Biochemist: An arginine sits on a strand just before a glycine-asparagine-serine turn, making a charged, polar corner of this site. What protein is it?

Structural biologist: An acyl-CoA thioester hydrolase from Thermoactinomycetaceae. Every structure and verdict here comes from a model's prediction of the interface, and none from measurement.

Biochemist: The target sequence is: MPLVTTLQVRFNECDALGHVNNAVYYTYMETARTELFRMLDPDLDINNWKLIVASTSCEYKAQASFAQWLRITTEIERIGNSSFTVLHRITDRDSGKLIAVGRAVLVHFDYREQRSRPLTPEMRRTLETLLTSAEE

The starting minibinder is: MDVELVELPGGKLLLIINYDDGVLMAEFAPSDDEPGYFIEVYDPRTKTPRVFTIDRAVNVADMSADELADLVMELVRQ

Predicted starting complex, target first:
């Protein structure tokens, strides 16, 4: 079952044409990803943080405008040895129209040793609860 | 050396390379032009990405994770 974040587009997030600036979608997705991080580390302890972002991308399907309500789903697309891929879908809350699709590859990372580490069994169990189907 | 290969949309590949002195994260992106691939290599220690181009588009899709990692290590030594 996906995690869901709902937010409303703010005035200062839009360009002169009234549409959400493309870079802002990454902020929306980062906001949505925080709830996944809370499931993995309930304390959100930035002093003992164990994840690094290795790749992000966003595909823009439609424009979003000031005051529009957006719904962001967060799911896991892939679980690897040391990494996993987070999938976000951003839709218009009211119509369901697809606005954007984003991905982030996150790596279990030991900042002290500067190395990737295998995902823990606890991490895997949490991530598995959010897995997508192959068709989504 | 320990390598994880991740396939990304659009024909992109991401490698996570653990080597003796650290880790590299390398993203291969197909070029629209005939040269083949752009390779962005990120080292968390330096936090400065390096970008390379290679004219091997036909062979990258057939290379193993270890072969791709060796290519990245060769490029960064330059």
């Amino acid at each position: 079952m996906p995690l869901v974040t709902t937010l409303q587009v703010r005035f200062n997030e839009c360009d002169a044409l009234g549409h959400v600036n493309n870079a802002v979608y990454y902020t929306y997705m980062e906001t949505a990803r925080t709830e996944l991080f809370r499931m993995l580390d309930p304390d959100l302890d930035i002093n003992n943080w164990k994840l690094i972002v290795a790749s992000t991308s966003c595909e823009y399907k439609a424009q979003a405008s000031f005051a529009q309500w957006l719904r962001i789903t967060t799911e896991i697309e892939r679980i690897g040895n040391s990494s996993f891929t987070v999938l976000h879908r951003i839709t218009d809350r009211d119509s369901g129209k697809l606005i954007a699709v984003g991905r982030a590859v996150l790596v279990h990372f030991d900042y002290r040793e500067q190395r990737s580490r295998p995902l823990t069994p606890e991490m895997r169990r949490t991530l598995e609860t959010l897995l997508t189907s192959a068709e989504e | 050396m320990d390598v994880e290969l991740v396939e990304l949309p659009g024909g992109k590949l991401l490698l996570i390379i653990n080597y003796d002195d650290g880790v590299l994260m390398a993203e291969f992106a197909p070029s629209d032009d005939e040269p083949g691939y752009f390779i962005e290599v990120y080292d968390p220690r330096t936090k400065t990405p390096r970008v390379f181009t290679i004219d091997r588009a036909v062979n990258v899709a057939d290379m193993s994770a270890d072969e791709l990692a060796d290519l990245v290590m060769e490029l960064v030594r330059q």

How do they meet?

Structural biologist: Mostly through side chains on strands. Binder E4 pairs with that arginine, target R78. Binder L14, I16, M25 and V23 cover a nonpolar patch formed by target I52, A54, V105, V107 and F109, while binder N18 and Y19 hydrogen-bond to target S116 and R115. Each step mutates the incumbent, the best design so far, and is judged against it.

Biochemist: What does V6W do, on the binder's first strand?

Structural biologist: It is predicted to impair binding severely. V6 rests against target R78, and with tryptophan no reliable complex emerges. The indole is probably too bulky there.

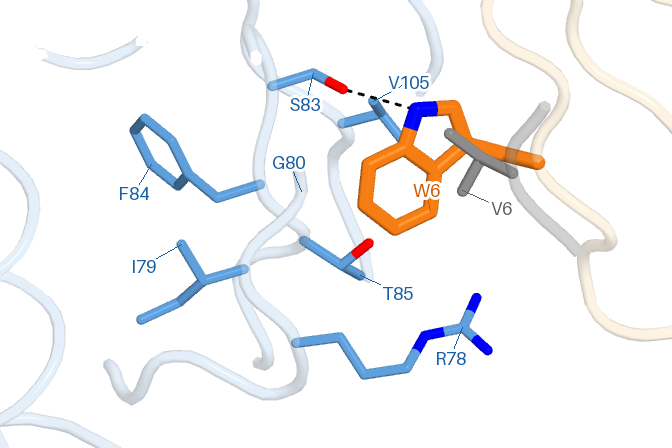
V6W near target R78, S83 and V105, with the old side chain gray, the new one orange and target residues blue. These views use one predicted model apiece and draw its polar contacts as dashes; the text follows the consensus of the predictions, so the two can differ.

Biochemist: And M25F, on the third strand?

Structural biologist: A predicted gain, and it becomes the incumbent. Both side chains touch target I52, A54 and V107, but a rigid, broad ring plausibly covers that nonpolar surface better than flexible methionine.

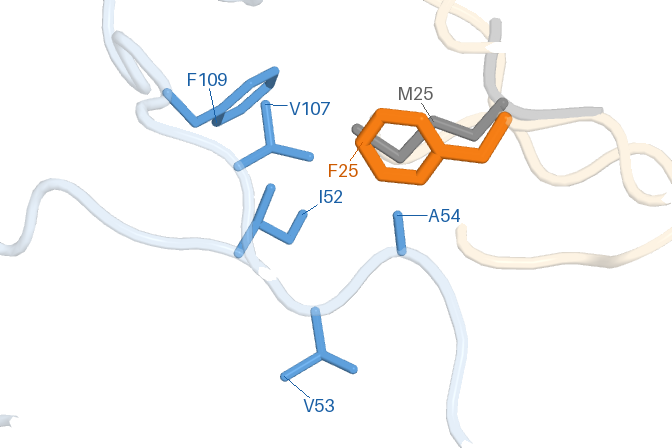
M25F with target I52, A54, V107 and F109.

Biochemist: How about L8Y/D20I?

Structural biologist: Inferior by the score. L8 only grazes the target, whereas Y8 hydrogen-bonds to target S55 and lies against R103 and V105. Loop residue I20 makes a backbone hydrogen bond to target R115, which D20 only brushes here. These added contacts don't explain the loss.

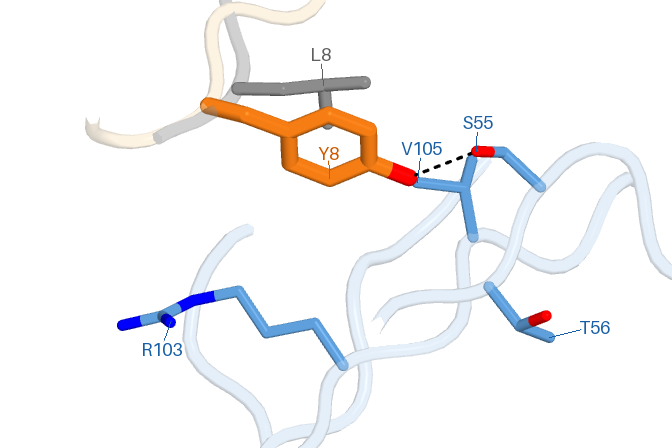
L8Y with target S55, R103 and V105.

Biochemist: What comes of G10R/Y42R?

Structural biologist: The pair is predicted to boost binding and is carried forward. Neither original residue has a steady contact. Now loop residue R10 forms a salt bridge with target E59, and R42, on the fourth strand, hydrogen-bonds to the backbone of target A54. Arginine's reach suits both, but the credit can't be divided.

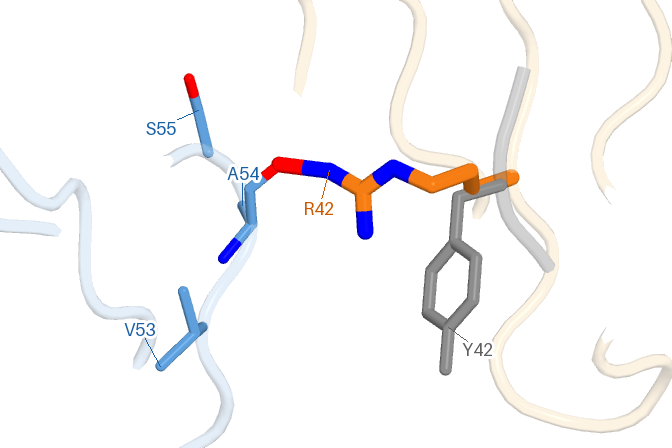
Y42R with target V53, A54 and S55.

Biochemist: And E4K/F25L?

Structural biologist: A large predicted loss, with no trustworthy docking. E4 has its salt bridge to target R78 and hydrogen bonds to N81, S82 and S83; lysine would bring like charges together. Leucine also removes the ring from the nonpolar patch, so either mutation could be responsible.

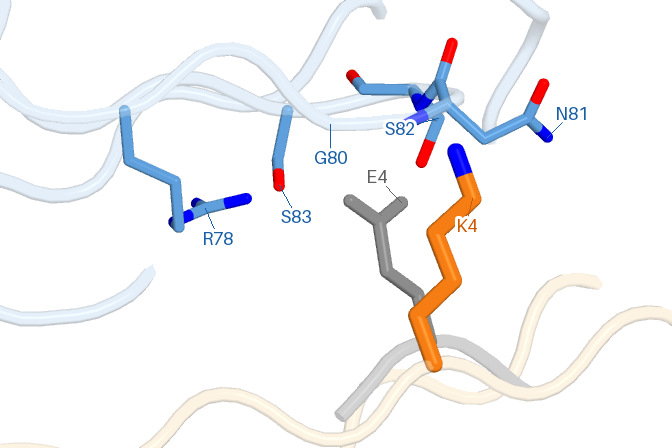
E4K laid onto the earlier design's pose, with target R78, N81, S82 and S83.

Biochemist: What about I16A, on the second strand?

Structural biologist: It is predicted to diminish binding. I16 leans on target V107, which alanine seems too short to reach. Binder L14 and V23 pick up contacts, but hydrogen bonds from E4 to target S82 and D20 to target R115 disappear.

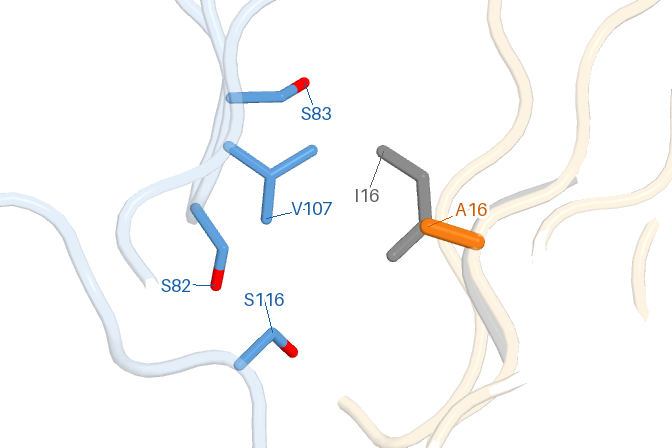
I16A with target S83, V107 and S116.

Biochemist: How does L14F/G22D fare?

Structural biologist: Far inferior by the score. F14 extends leucine's contact with target V105 to A54 and S55, while D22, like the glycine, hardly meets the target. Binder Y19 loses its bond to target R115, and P44 leaves target I52. Either the ring or the aspartate may shift the binder.

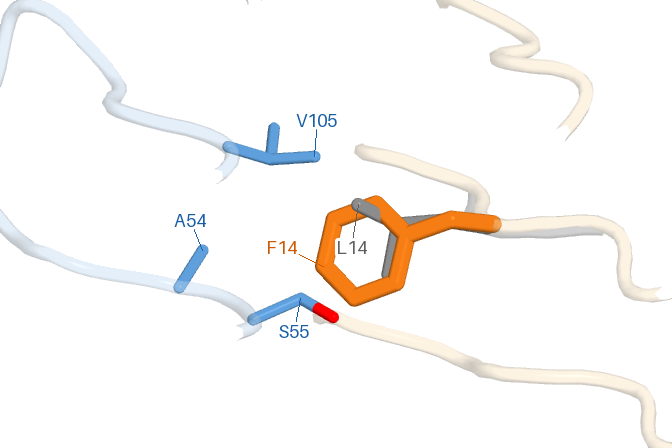
L14F with target A54, S55 and V105.

Biochemist: And L14V/D55P?

Structural biologist: No real change by the score, so the incumbent stays. V14 lets go of target V105, but binder V6 and L8 move onto it, perhaps compensating. Binder position 55, in a loop, has no steady contact either way.

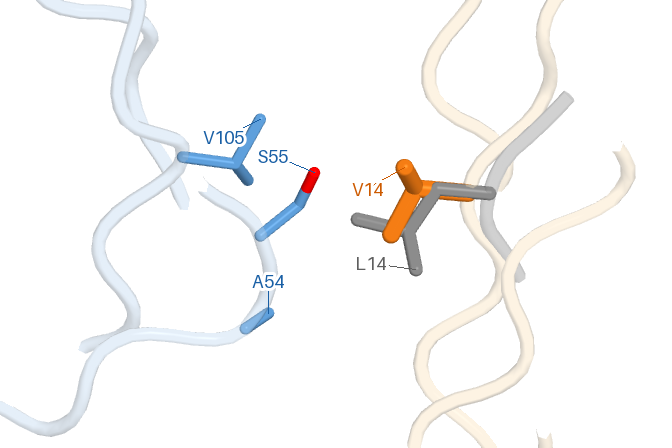
L14V with target A54, S55 and V105.

Biochemist: What does L14I do?

Structural biologist: Predicted binding is about level. Isoleucine trades target V105 for S55, binder V6 and L8 again cover V105, and D20 loses its bond to target R115. Position 14 seems to tolerate different aliphatic shapes.

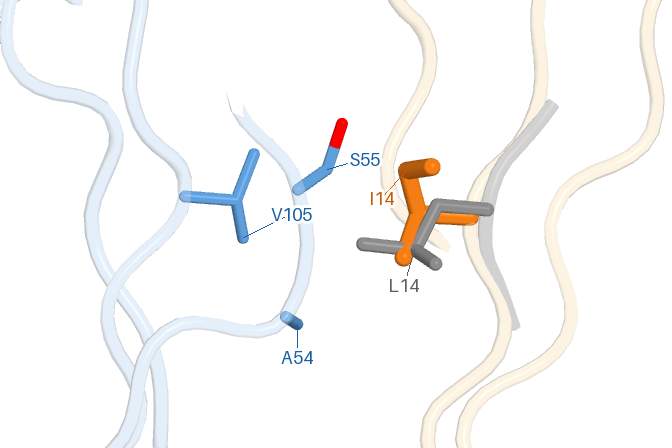
L14I with target A54, S55 and V105.

Biochemist: How about E4N?

Structural biologist: That is predicted to impair binding. Shorter and uncharged, asparagine only skims target N81 and S82, giving up the R78 salt bridge and the hydrogen bonds. Polarity alone appears insufficient.

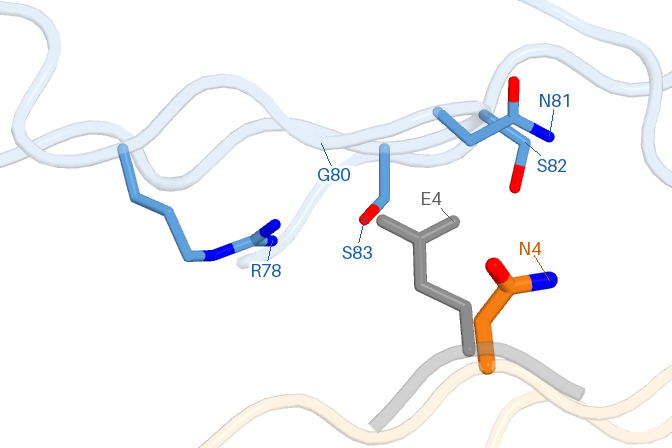
E4N with target R78, N81, S82 and S83.

Biochemist: And V23T, on the third strand?

Structural biologist: Essentially a tie by the score, and it isn't kept. Threonine retains valine's contact with target F109, touches R115 and hydrogen-bonds to the S116 backbone, while its own backbone bonds to that of target Q114. The new bonds may merely repay the cost of displacing water.

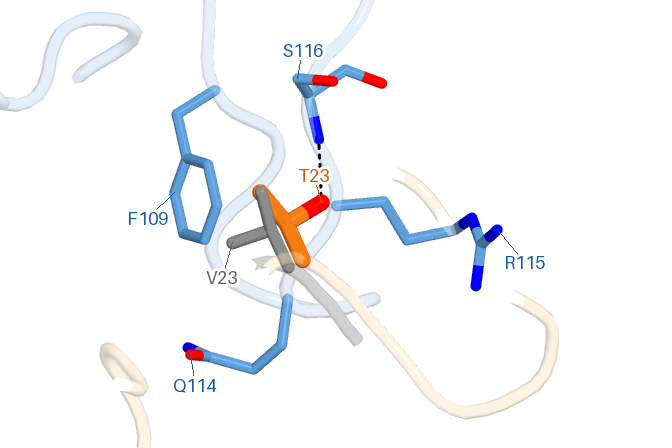
V23T with target F109, Q114, R115 and S116.

Biochemist: What happens with E4L?

Structural biologist: It is predicted to diminish binding sharply, and the binder finds no dependable placement. Leucine has roughly glutamate's size, but can neither pair with target R78 nor accept hydrogen bonds from the turn.

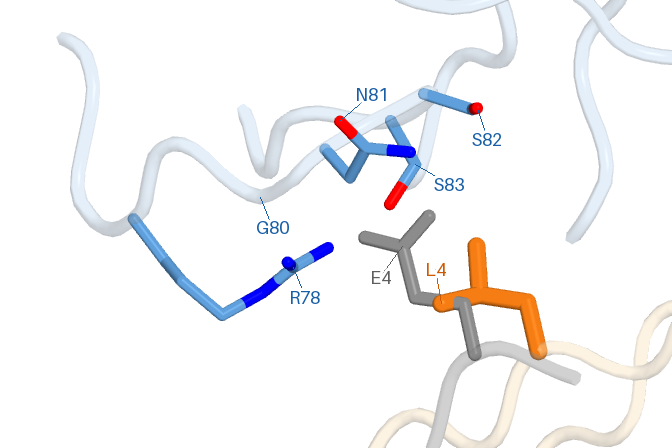
E4L with target R78, N81, S82 and S83.

Biochemist: And V23A?

Structural biologist: Superior by the score, making it the new incumbent. Alanine still touches target F109 and gains the backbone bond to Q114, and binder F25 now reaches F109 too. Threonine makes that bond without benefit, so I infer that the smaller side chain helps by letting the ring settle closer.

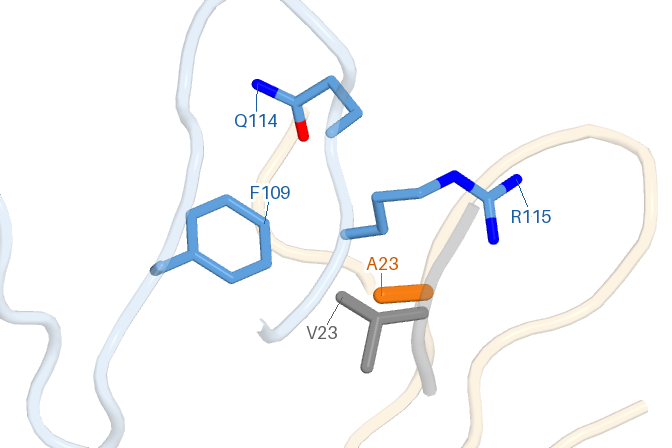
V23A with target F109, Q114 and R115.

Biochemist: What about E7P/K12R?

Structural biologist: Neither a predicted gain nor a loss. Both strand positions start without steady contacts. P7 meets target R78, R12 brushes target S55 and S57, and binder V6 adds target V105. These look like peripheral touches, and the incumbent stands.

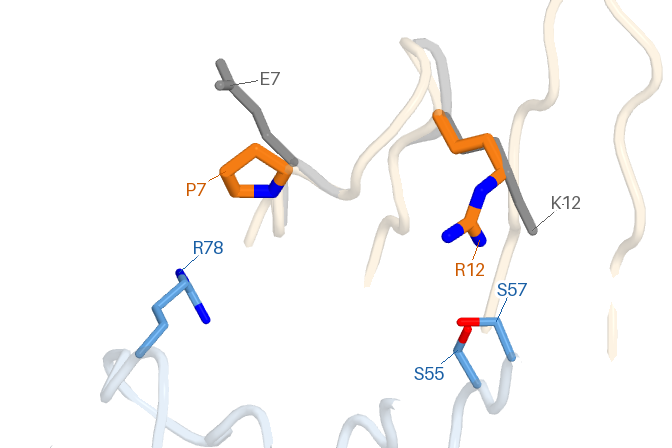
E7P/K12R with target S55, S57 and R78.

Biochemist: How does E4G come out?

Structural biologist: As a heavy predicted loss. Glycine keeps none of glutamate's contacts with target R78 or the turn, and may also loosen the strand. With asparagine and leucine, it points to the carboxylate as an anchor.

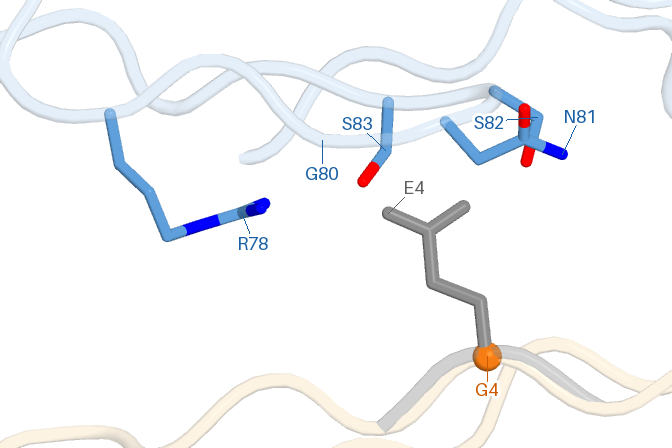
E4G with target R78, N81, S82 and S83.

Biochemist: And Y19D/P44V?

Structural biologist: Inferior by the score. D19 preserves the bond to target R115, which uses the binder's backbone. In its loop, V44 keeps proline's contact with target F109 but swaps I52 for Q114, and binder A23 and F25 both lose F109. Looser packing may be the cause, though neither mutation is isolated.

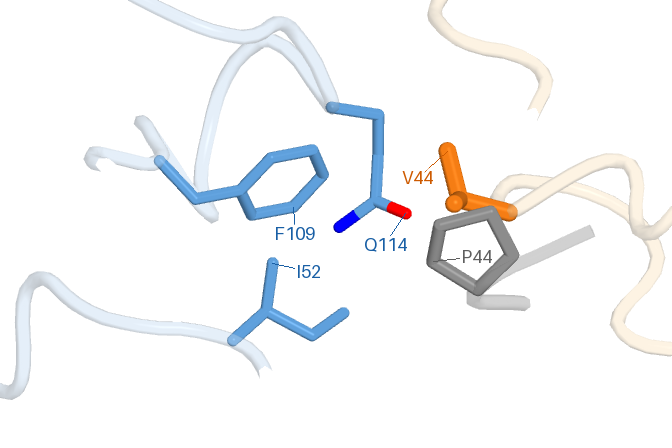
P44V with target I52, F109 and Q114.

Biochemist: What does N18R do, on the second strand?

Structural biologist: It is predicted to impair binding greatly. N18 hydrogen-bonds to both backbone and side chain of target S116; arginine just lies against S116 and S82. Binder Y19 and A23 lose their backbone bonds, and F25 loses target F109. The long side chain probably pries this edge apart.

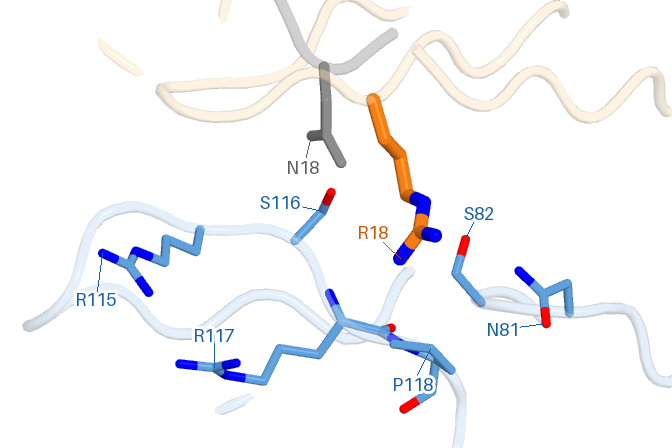
N18R with target S82, R115 and S116.

Biochemist: And E7P/D21E?

Structural biologist: The score is practically unmoved. P7 grazes target R78, loop position 21 still has no steady contact, and binder V6 picks up target V105. Neither mutation is kept.

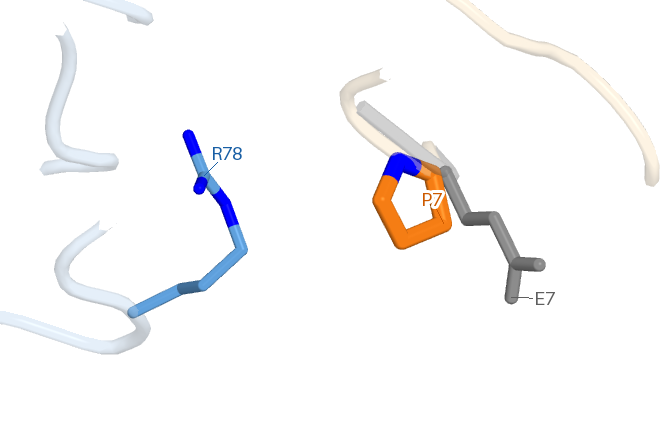
E7P with target R78.

Biochemist: Which design is best overall?

Structural biologist: The one carrying G10R/V23A/M25F/Y42R, far superior to the start by the score, with a confidently predicted interface. In that model, R42 bonds to the backbone of target V53 rather than A54.

Its sequence is: MDVELVELPRGKLLLIINYDDGALFAEFAPSDDEPGYFIEVRDPRTKTPRVFTIDRAVNVADMSADELADLVMELVRQ

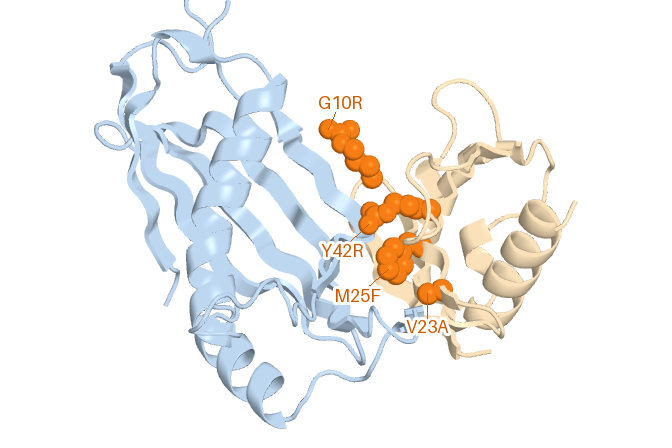
The final complex, with the target pale blue, the binder pale orange and side chains that differ from the start as orange spheres.

Biochemist: So what does this target want from a binder?

Structural biologist: The predictions favor polar anchors around a closely fitted nonpolar center. The anchors are glutamate at binder position 4, for target R78 and the N81 to S83 stretch, and asparagine at 18, for target S116.

In the center, they favor phenylalanine at binder 25 over target I52, A54, V107 and F109, with a small alanine at 23 beside it. Isoleucine suits 16, against target V107, and leucine, isoleucine or valine serves at 14. Proline at 44 is worth keeping against target I52 and F109. Arginines at binder 10 and 42, reaching target E59 and the backbone around V53, are favored as a pair.

They argue against removing the carboxylate at 4, putting tryptophan at 6 or arginine at 18, and trimming 16 to alanine. Aromatics at 8 and 14 are suspect, though each appears only alongside another mutation. Extra contacts count for little in these predictions when the existing ones are disturbed.